The target is a saposin B-type domain-containing protein from Tigriopus californicus.

Target sequence: MKTSAVFLLALVASTMAVPHHSNMKALSQARIDVFCDICQVLIQDLDDFITDDTTEGDILGFLENICVPLGLIGLEDICRSFIEEYGPDIIDQLVNENLSPSLLCGPQGLGICDA

Starting nanobody, numbered sequentially along its chain: QVQLQESGGGLVQAGGSLRLSCAASGGKFKPFNMAWFRQAPGKAREFAAGITLGGLITDYEDSVKGRFTISRDNAKNTMYLQMNSLKPEDTAVYYCAAANKVRSPTSWEESLFDYWGKGTQVTVSS

Predicted starting complex, target first:
């Protein structure tokens, strides 16, 4: 049912075509791989934004707007999906765990660019 | 270890098309960014096209932009280069390259790639 989820993100059209469990894992991995890409795009902006004085509120406000410029190259929707899913974890890693932004996308952070 | 094998090279007339494939196999390592480099006779190897793990970002050397299209199918561990409107200047050995680490998607220098194929010859006759 939820399958309306989008496919392209994508969600809506996908599950109607093929009811195979192995396809669900491949689609999940494809989504994670795309999130790795978008995380790497955003990590430079996050690294430039974060200083020793940056608060959790500052990061929340930044994340609310970080996807807007990506609309110019058609990536805003995928960026928003990423922030919706990982935003709380991003804040936790950067604020509570004091993780360097350069490590955020890899195994020490979100694990979405995991080898 | 990841091993890379190119295929699809050959002889083609100017204006023609070829599709190169690069199959990645072996090991536990996941190839992240992948790229095609090319080396014309007597010249240094140069970047031709690159693609990120999820395929979200692609990049091209100016002389091939609009004619070459890079893509990848991670379920098959294969990267492709569709080469259209080929010119004699495209004659080169084409190399598949892959990084085994997470890297910024804004840099395609040779030193960032850990694995290399042996190359496939593309010859474009006038």
């Amino acid at each position: 049912m939820k399958t309306s989820a989008v496919f392209l993100l994508a969600l809506v059209a996908s599950t109607m075509a093929v009811p195979h469990h192995s396809n669900m894992k491949a689609l999940s991995q494809a989504r994670i791989d795309v999130f790795c890409d978008i995380c790497q795009v955003l990590i430079q902006d996050l690294d430039d934004f974060i200083t020793d004085d940056t608060t959790e509120g500052d990061i929340l406000g930044f994340l609310e707007n970080i996807c807007v410029p990506l609309g110019l190259i058609g990536l805003e929707d995928i960026c928003r999906s990423f922030i919706e899913e990982y935003g709380p974890d991003i804040i936790d890693q950067l604020v509570n765990e004091n993780l360097s932004p350069s490590l955020l996308c890899g195994p020490q952070g979100l694990g979405i660019c995991d080898a | 270890q990841v091993q890379l094998q190119e295929s699809g090279g050959g002889l083609v007339q100017a204006g023609g098309s070829l599709r190169l494939s690069c199959a990645a196999s072996g090991g536990k390592f996941k190839p992240f960014n992948m790229a095609w480099f090319r080396q014309a006779p007597g010249k240094a190897r140069e970047f031709a096209a690159g693609i990120t793990l999820g395929g979200l970002i692609t990049d091209y050397e100016d002389s091939v932009k609009g004619r070459f299209t890079i893509s990848r199918d991670n379920a098959k561990n294969t990267m492709y280069l569709q080469m259209n409107s080929l010119k004699p200047e495209d004659t080169a050995v084409y190399y598949c390259a892959a990084a085994n680490k997470v890297r910024s998607p804004t840099s395609w220098e040779e030193s960032l790639f850990d694995y290399w194929g042996k190359g496939t010859q593309v010859t474009v006759s006038s």

All structures and outcomes here are computed predictions, not measurements.

The first mutant, p.Leu53Tyr in CDR2, ranks worse than the starting design. Like leucine, tyrosine lies against the target's Asp33 and Cys36 and hydrogen-bonds to Asp37 through its backbone. The pose shifts, however, and the binder's Phe32 and Val102 both lose contact with the target's Cys113. The larger ring may be accommodated at the expense of its neighbours. The starting design remains the incumbent.

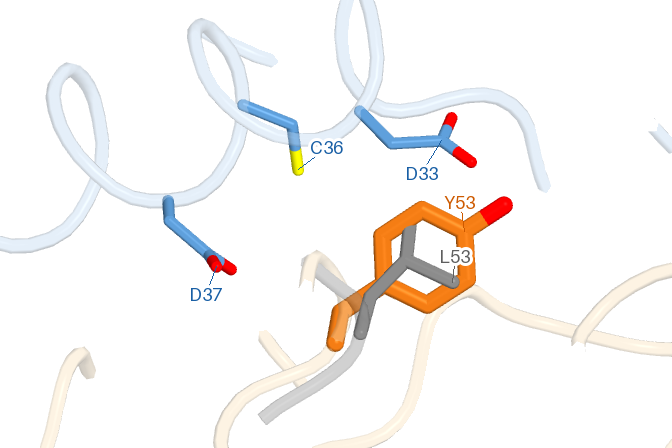
The p.Leu53Tyr swap beside target Asp33, Cys36 and Asp37, with the old side chain in gray, the new one in orange and target residues in blue. These views use one predicted model apiece and draw its polar contacts as dashes; some don't hold up in repeat predictions, and the text doesn't count them.

The CDR1 swap p.Lys30Tyr gives a poorer predicted binder. Lysine forms a salt bridge with the target's Asp33, whereas tyrosine packs against and hydrogen-bonds to both Gln29 and Asp33. The binder moves, bringing its Phe32 onto the target's Cys36. These neutral contacts apparently do not make up for the lost charge pair, and lysine stays.

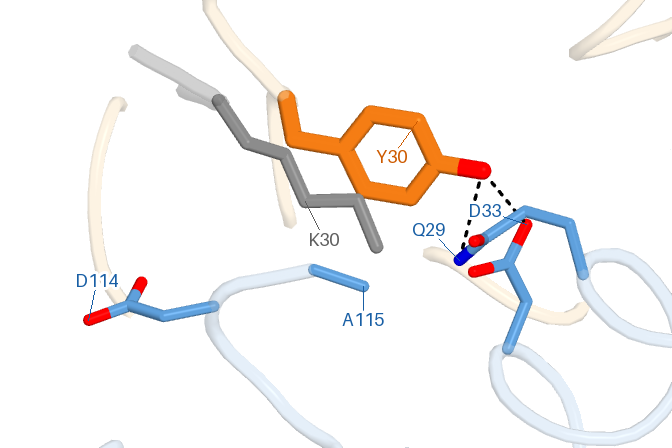
The p.Lys30Tyr swap with target Gln29, Asp33, Asp114 and Ala115.

With p.Val102Leu in CDR3, the ranking is essentially unchanged. Although the pose adjusts, leucine rests on the same target residues as valine, Gln40 and Cys113. The extra carbon finds no new partner, and the incumbent stands.

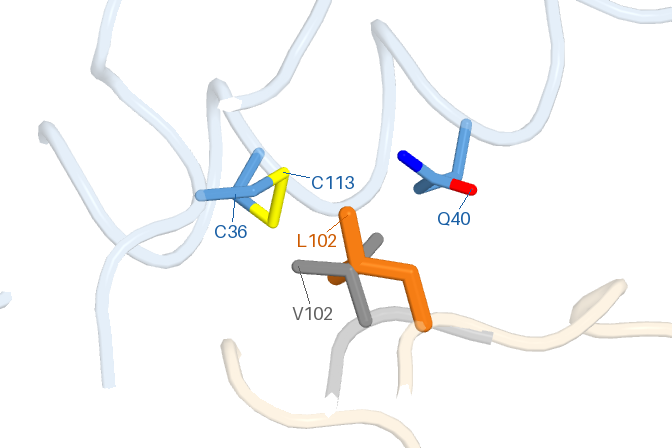
The p.Val102Leu swap with target Cys36, Gln40 and Cys113.

The mutant p.Ser104Asn, also in CDR3, is about as likely to bind as the incumbent, by the model. Serine only grazes the target's Gln40, and asparagine makes no lasting contact in the shifted pose. Little seems to depend on this side chain, and the swap is not kept.

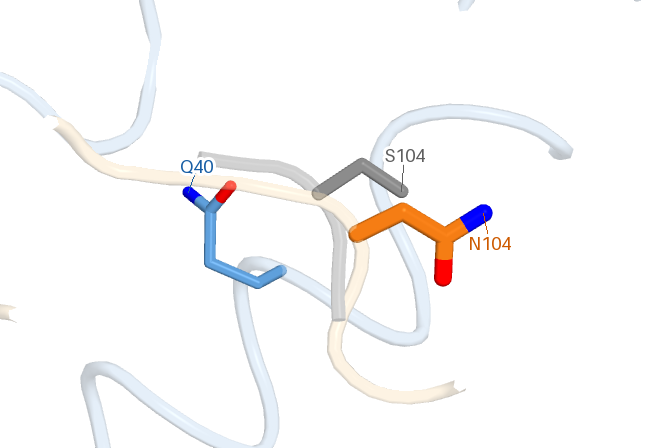
The p.Ser104Asn swap beside target Gln40.

In CDR2, p.Gly54Lys is expected to hurt severely. The glycine is part of a run of binder residues, 53 to 56, whose backbone hydrogen-bonds to the target's Asp37. With lysine, the model cannot place the binder reliably. A positive charge might seem suited to an aspartate, but the loop probably needs glycine's small size or backbone freedom to close around it. Glycine is retained.

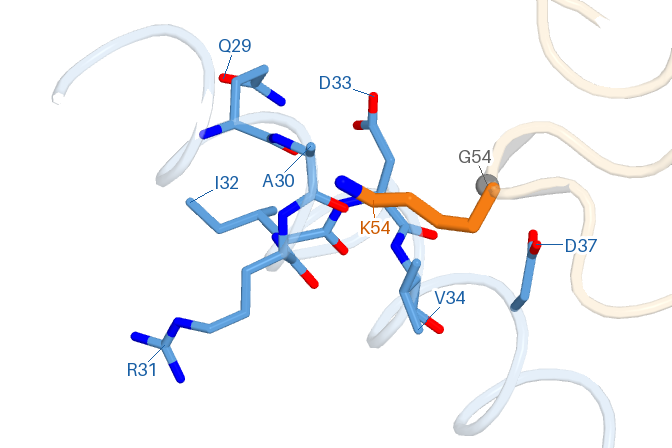
The p.Gly54Lys mutant laid onto the incumbent's pose, near target Asp33, Val34 and Asp37.

The mutant p.Phe32Tyr/p.Leu53Arg/p.Gly54Tyr/p.Arg103Tyr, spanning all three CDRs, ranks far worse and is discarded. In the incumbent, Phe32 covers the target's Cys113 and Ala115, Leu53 and Gly54 bond to Asp37, and Arg103 brushes Gln40. No dependable complex emerges to show what replaces these contacts. Losing Gly54 could be sufficient, given the lysine result, but the swaps cannot be separated.

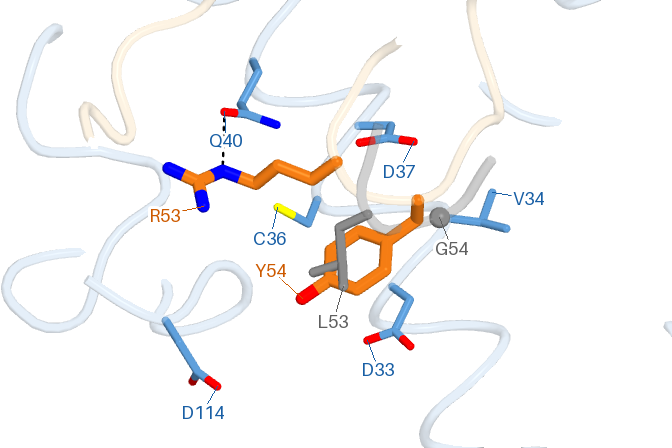
The p.Leu53Arg and p.Gly54Tyr swaps with target Asp33, Cys36, Asp37 and Gln40.

Combining p.Lys28Arg/p.Lys30Arg/p.Ala99Thr/p.Val102Ile yields a better predicted binder. In CDR1, Arg28 just reaches the target's Ala115, where lysine had no stable contact, and Arg30 preserves the salt bridge to Asp33. In CDR3, Thr99 stays clear of the target, as alanine did, while Ile102 adds the target's Cys105 to valine's contacts with Gln40 and Cys113. The pose shifts, and the backbone of the binder's Arg103 gains a hydrogen bond to Gln40. Fuller nonpolar packing with the charge pair intact is a plausible explanation, though no single swap can be credited. All four enter the new incumbent.

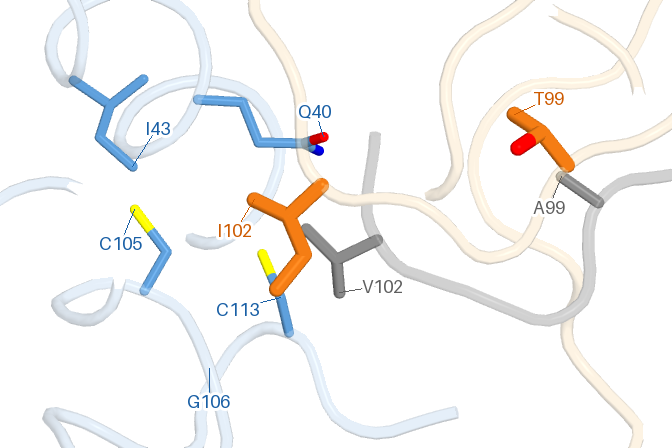
The p.Val102Ile and p.Ala99Thr swaps, with target Gln40, Cys105 and Cys113.

The mutant p.Phe29Tyr/p.Gly54Pro/p.Ile57Gly/p.Ile102Leu is much less likely to bind, by the model, and is set aside. Phe29 in CDR1 and Ile57 in CDR2 touch the target only lightly, while Ile102 packs against its Gln40, Cys105 and Cys113. The mutant's placement is too uncertain to interpret. Proline is a natural suspect, since it stiffens the loop and lacks the backbone NH that Gly54 can offer the target's Asp37.

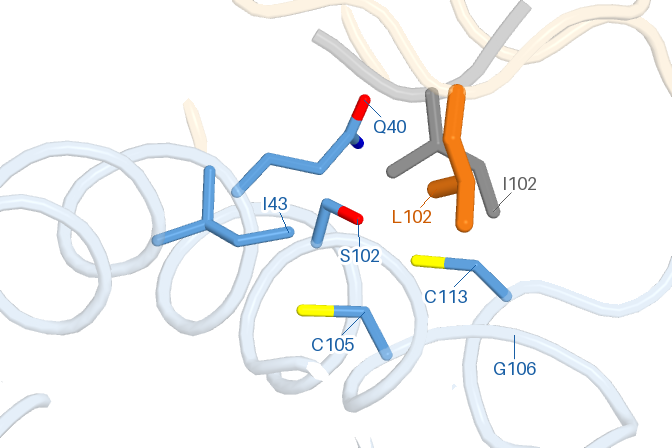
The p.Ile102Leu swap laid onto the incumbent's pose, with target Gln40, Cys105 and Cys113.

A far weaker binder is expected from p.Arg30Asn/p.Phe32Arg/p.Gly54His/p.Asn100Met. The swaps remove the charge paired with the target's Asp33, the ring lying on its Cys113, Asp114 and Ala115, and the glycine at Asp37. They also alter CDR3's marginal contact with Ala115. With no credible pose and so much disturbed at once, the cause cannot be assigned. The incumbent holds.

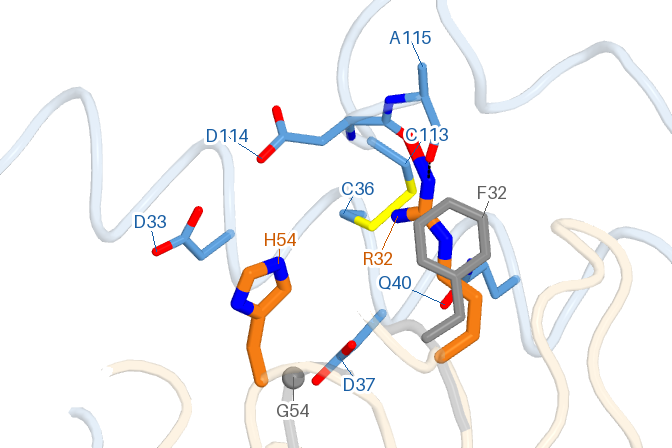
The p.Phe32Arg and p.Gly54His swaps with target Asp33, Asp37, Cys113 and Ala115.

The combination p.Phe32Met/p.Asn100Ile/p.Pro105Leu ranks worse. Met32 gives up phenylalanine's hold on the target's last residues, 113 to 115. In CDR3, Ile100 settles onto Ala115, which asparagine only skimmed, and Leu105 keeps proline's contact with Val41 but not with Gln40. As the pose shifts, the binder's Arg30 gains a salt bridge to Asp114, but its Ile102 leaves the target's Cys105 and Cys113, and framework Asn74 loses its hydrogen bond to Asp33. The lost packing may outweigh the gains, and the set is dropped.

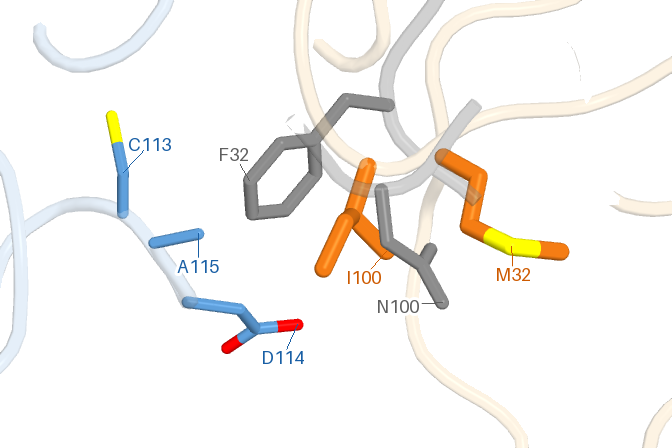
The p.Phe32Met and p.Asn100Ile swaps with target Cys113, Asp114 and Ala115.

Confined to CDR3, p.Asn100Ile/p.Pro105Leu/p.Thr106Gly is expected to hurt. Ile100 has only asparagine's glancing contact with the target's Ala115, Leu105 adds Asp37 to proline's contacts with Gln40 and Val41, and neither residue at binder position 106 engages the target. These contacts do not explain the decline. Replacing a proline and introducing a glycine next door might loosen the loop too much. The incumbent is unchanged.

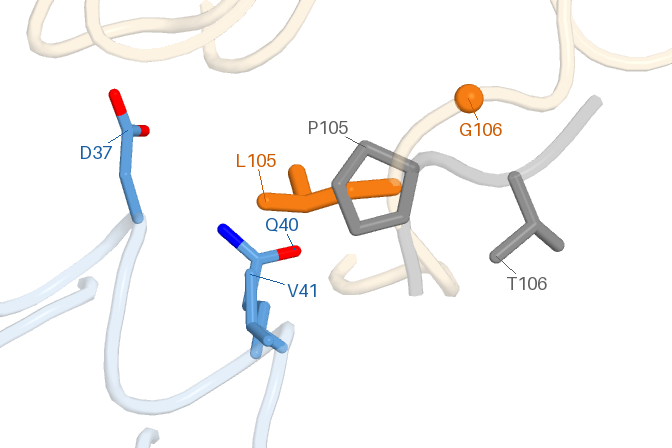
The p.Pro105Leu and p.Thr106Gly swaps with target Asp37, Gln40 and Val41.

The mutant p.Phe32Met/p.Asn33Arg/p.Pro105Leu is more likely to bind, by the model. Here Met32 lies on the target's Cys113 and Ala115, though not on Asp114 as phenylalanine did, and Leu105 retains both Gln40 and Val41. Arg33 in CDR1, like asparagine, makes no persistent target contact. Elsewhere in the binder, Arg28 forms a salt bridge with Asp114 and Arg30 meets Ala115, while Ile102 loses Cys105 and Arg103 loses its bond to Gln40. A firmer hold on the target's acidic tail may explain the gain. Since Met32 and Leu105 also appeared together in a lower-ranked mutant, their value seems to depend on the accompanying swaps. This mutant becomes the incumbent.

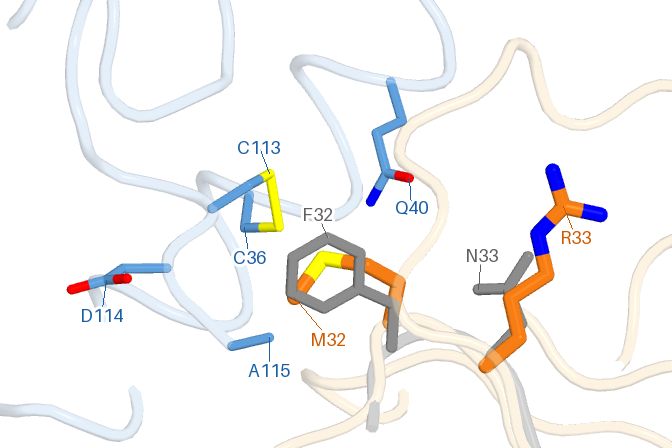
The p.Phe32Met and p.Asn33Arg swaps, with target Gln40, Cys113, Asp114 and Ala115.

With p.Arg30Ala/p.Met32Phe/p.Ile102Leu/p.Leu105Gly, the predicted binder is far poorer. Alanine cannot supply Arg30's salt bridge to the target's Asp33, and glycine has no side chain to lay on Gln40 and Val41. The other swaps reshape the residues covering Cys113. The model finds no convincing arrangement, so the combined loss of charge and packing is only a likely explanation. None of the swaps is kept.

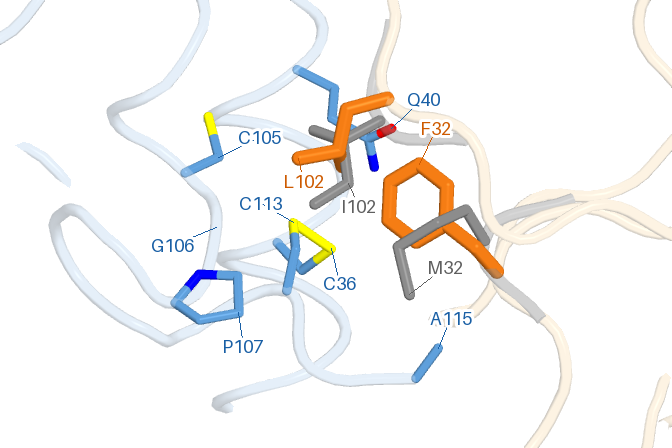
The p.Met32Phe and p.Ile102Leu swaps laid onto the incumbent's pose, with target Gln40, Cys113 and Ala115.

The mutant p.Thr52Arg/p.Ile102Leu/p.Ser104Asn/p.Leu105His ranks far below the incumbent and is not adopted. Thr52 in CDR2 packs against and hydrogen-bonds to the target's Asp37, where a long arginine may not fit. Histidine is more polar than the leucine it replaces against Gln40 and Val41. Leu102 and Asn104 were each neutral in the starting design, which casts suspicion on the other swaps, but there is no trustworthy pose to check.

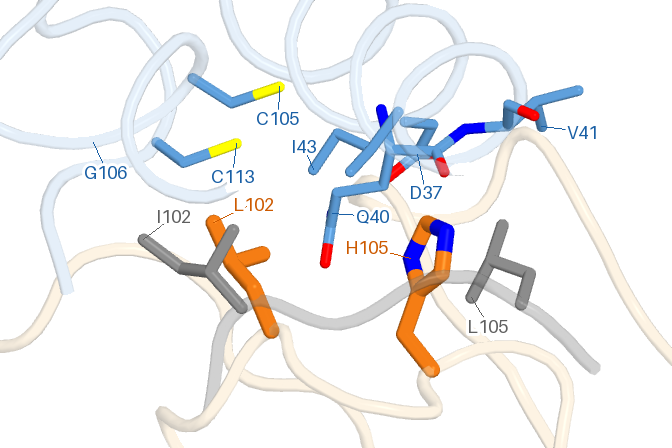
The p.Ile102Leu and p.Leu105His swaps laid onto the incumbent's pose, with target Gln40, Val41 and Cys113.

On its own, p.Arg28Asp in CDR1 is expected to make a much weaker binder. Arginine forms a salt bridge with the target's Asp114 and a hydrogen bond to the backbone of Ala115. Aspartate keeps only a faint contact with Ala115, and the binder's Arg30 and Asn100 lose their packing on that residue. The negative charge probably repels the acidic tail, loosening neighbouring contacts as well. Arginine stays.

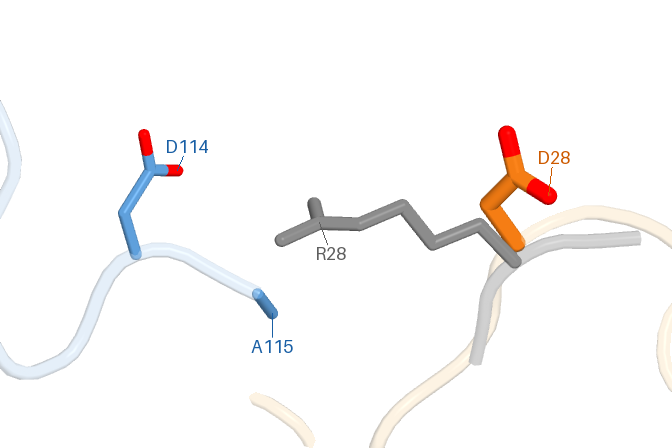
The p.Arg28Asp swap with target Asp114 and Ala115.

The single CDR3 swap p.Asn100Ile is expected to help. Both side chains pack against the target's Ala115, so the gain comes with no new partner. A nonpolar side chain may simply suit alanine's methyl group better than an amide does. Ile100 was present in two earlier mutants that ranked worse, but only here is its effect isolated, and on a different background. It is carried forward into the new incumbent.

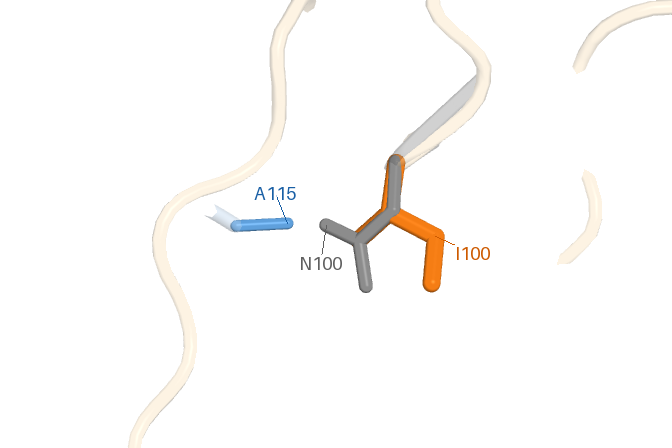
The p.Asn100Ile swap beside target Ala115.

In CDR2, p.Leu53Phe/p.Gly54Asp/p.Leu56Glu makes binding far less likely, by the model. The incumbent's Leu53 rests on the target's Asp33 and Cys36, and its Leu56 fills a largely hydrophobic patch formed by Val34, Ile38, Leu75 and Ile78. All three replaced residues also bond to Asp37 through their backbone. The mutant cannot be positioned with confidence, plausibly because it brings negative charge to both the aspartate and the nonpolar patch while removing Gly54. The loop is left as it was.

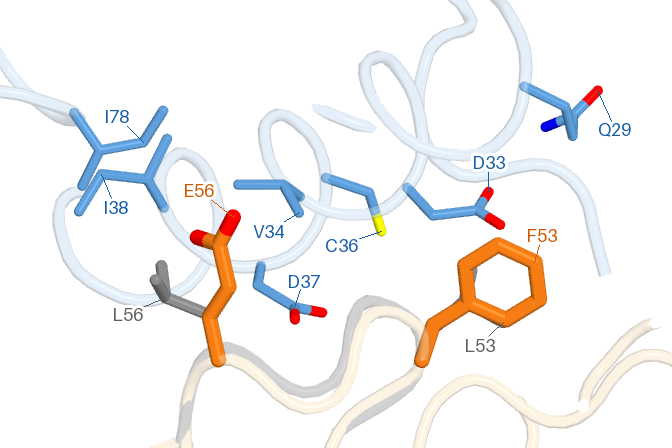
The p.Leu56Glu and p.Leu53Phe swaps laid onto the incumbent's pose, with target Asp33, Val34, Asp37, Ile38 and Ile78.

The mutant p.Pro31Ala/p.Met32Phe/p.Ile100Asn/p.Ile102Val ranks far worse and is not retained. It restores starting residues in place of Met32, Ile100 and Ile102, which together cover the target's Gln40, Cys113 and Ala115. Pro31 has no regular target contact but may brace CDR1. The model offers no reliable structure, so poorer packing and a loosened loop cannot be told apart.

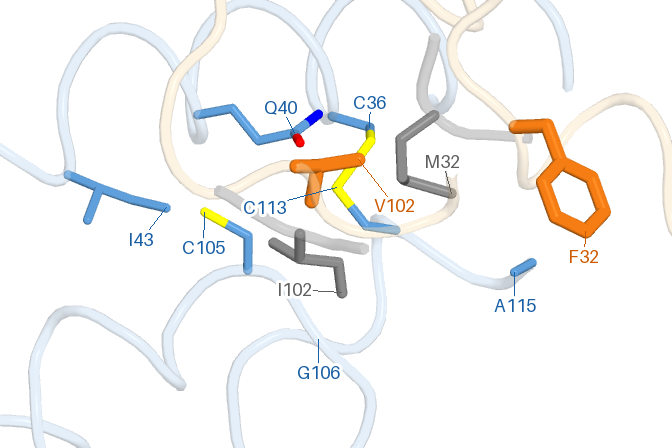
The p.Ile102Val and p.Met32Phe swaps laid onto the incumbent's pose, with target Gln40, Cys113 and Ala115.

The best design overall is therefore the incumbent established by the lone p.Asn100Ile swap. It carries p.Lys28Arg/p.Lys30Arg/p.Phe32Met/p.Asn33Arg/p.Ala99Thr/p.Asn100Ile/p.Val102Ile/p.Pro105Leu, ranks far better than the starting nanobody and has a confidently predicted interface.

Its sequence is: QVQLQESGGGLVQAGGSLRLSCAASGGRFRPMRMAWFRQAPGKAREFAAGITLGGLITDYEDSVKGRFTISRDNAKNTMYLQMNSLKPEDTAVYYCAATIKIRSLTSWEESLFDYWGKGTQVTVSS

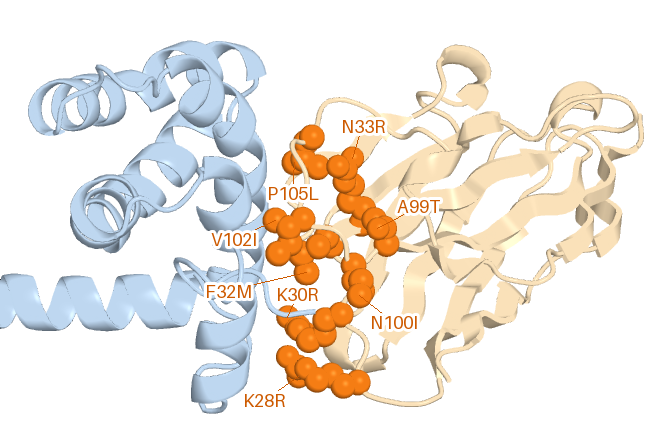
The whole final complex, with the target in pale blue, the binder in pale orange and side chains that differ from the start as orange spheres.

Against this target, the predictions favor a compact CDR2 that surrounds the helical Asp37 with hydrogen bonds from the binder's Thr52 and the backbone of residues 53 to 56. Position 54 is best left as glycine, since every mutant replacing it ranks far worse, although only lysine was tested alone. Leucine is preferred to tyrosine at 53, and the retained Leu56 suits the hydrophobic patch around the target's Val34, Ile38, Leu75 and Ile78.

The predictions also favor positive charge in CDR1, with Arg28 facing the target's Asp114 and Arg30 facing its Asp33. Medium-sized nonpolar side chains complete the interface: the binder's Met32 and Ile102 on Gln40 and Cys113, Ile100 on Ala115, and Leu105 on Gln40 and Val41. Of these, only Ile100 has a benefit isolated by a single swap. The changes to avoid, by the model, are adding a side chain at 54, enlarging 53 to tyrosine, trading the charge at 30 for a neutral ring, and placing an acidic residue at 28 opposite the target's acidic tail.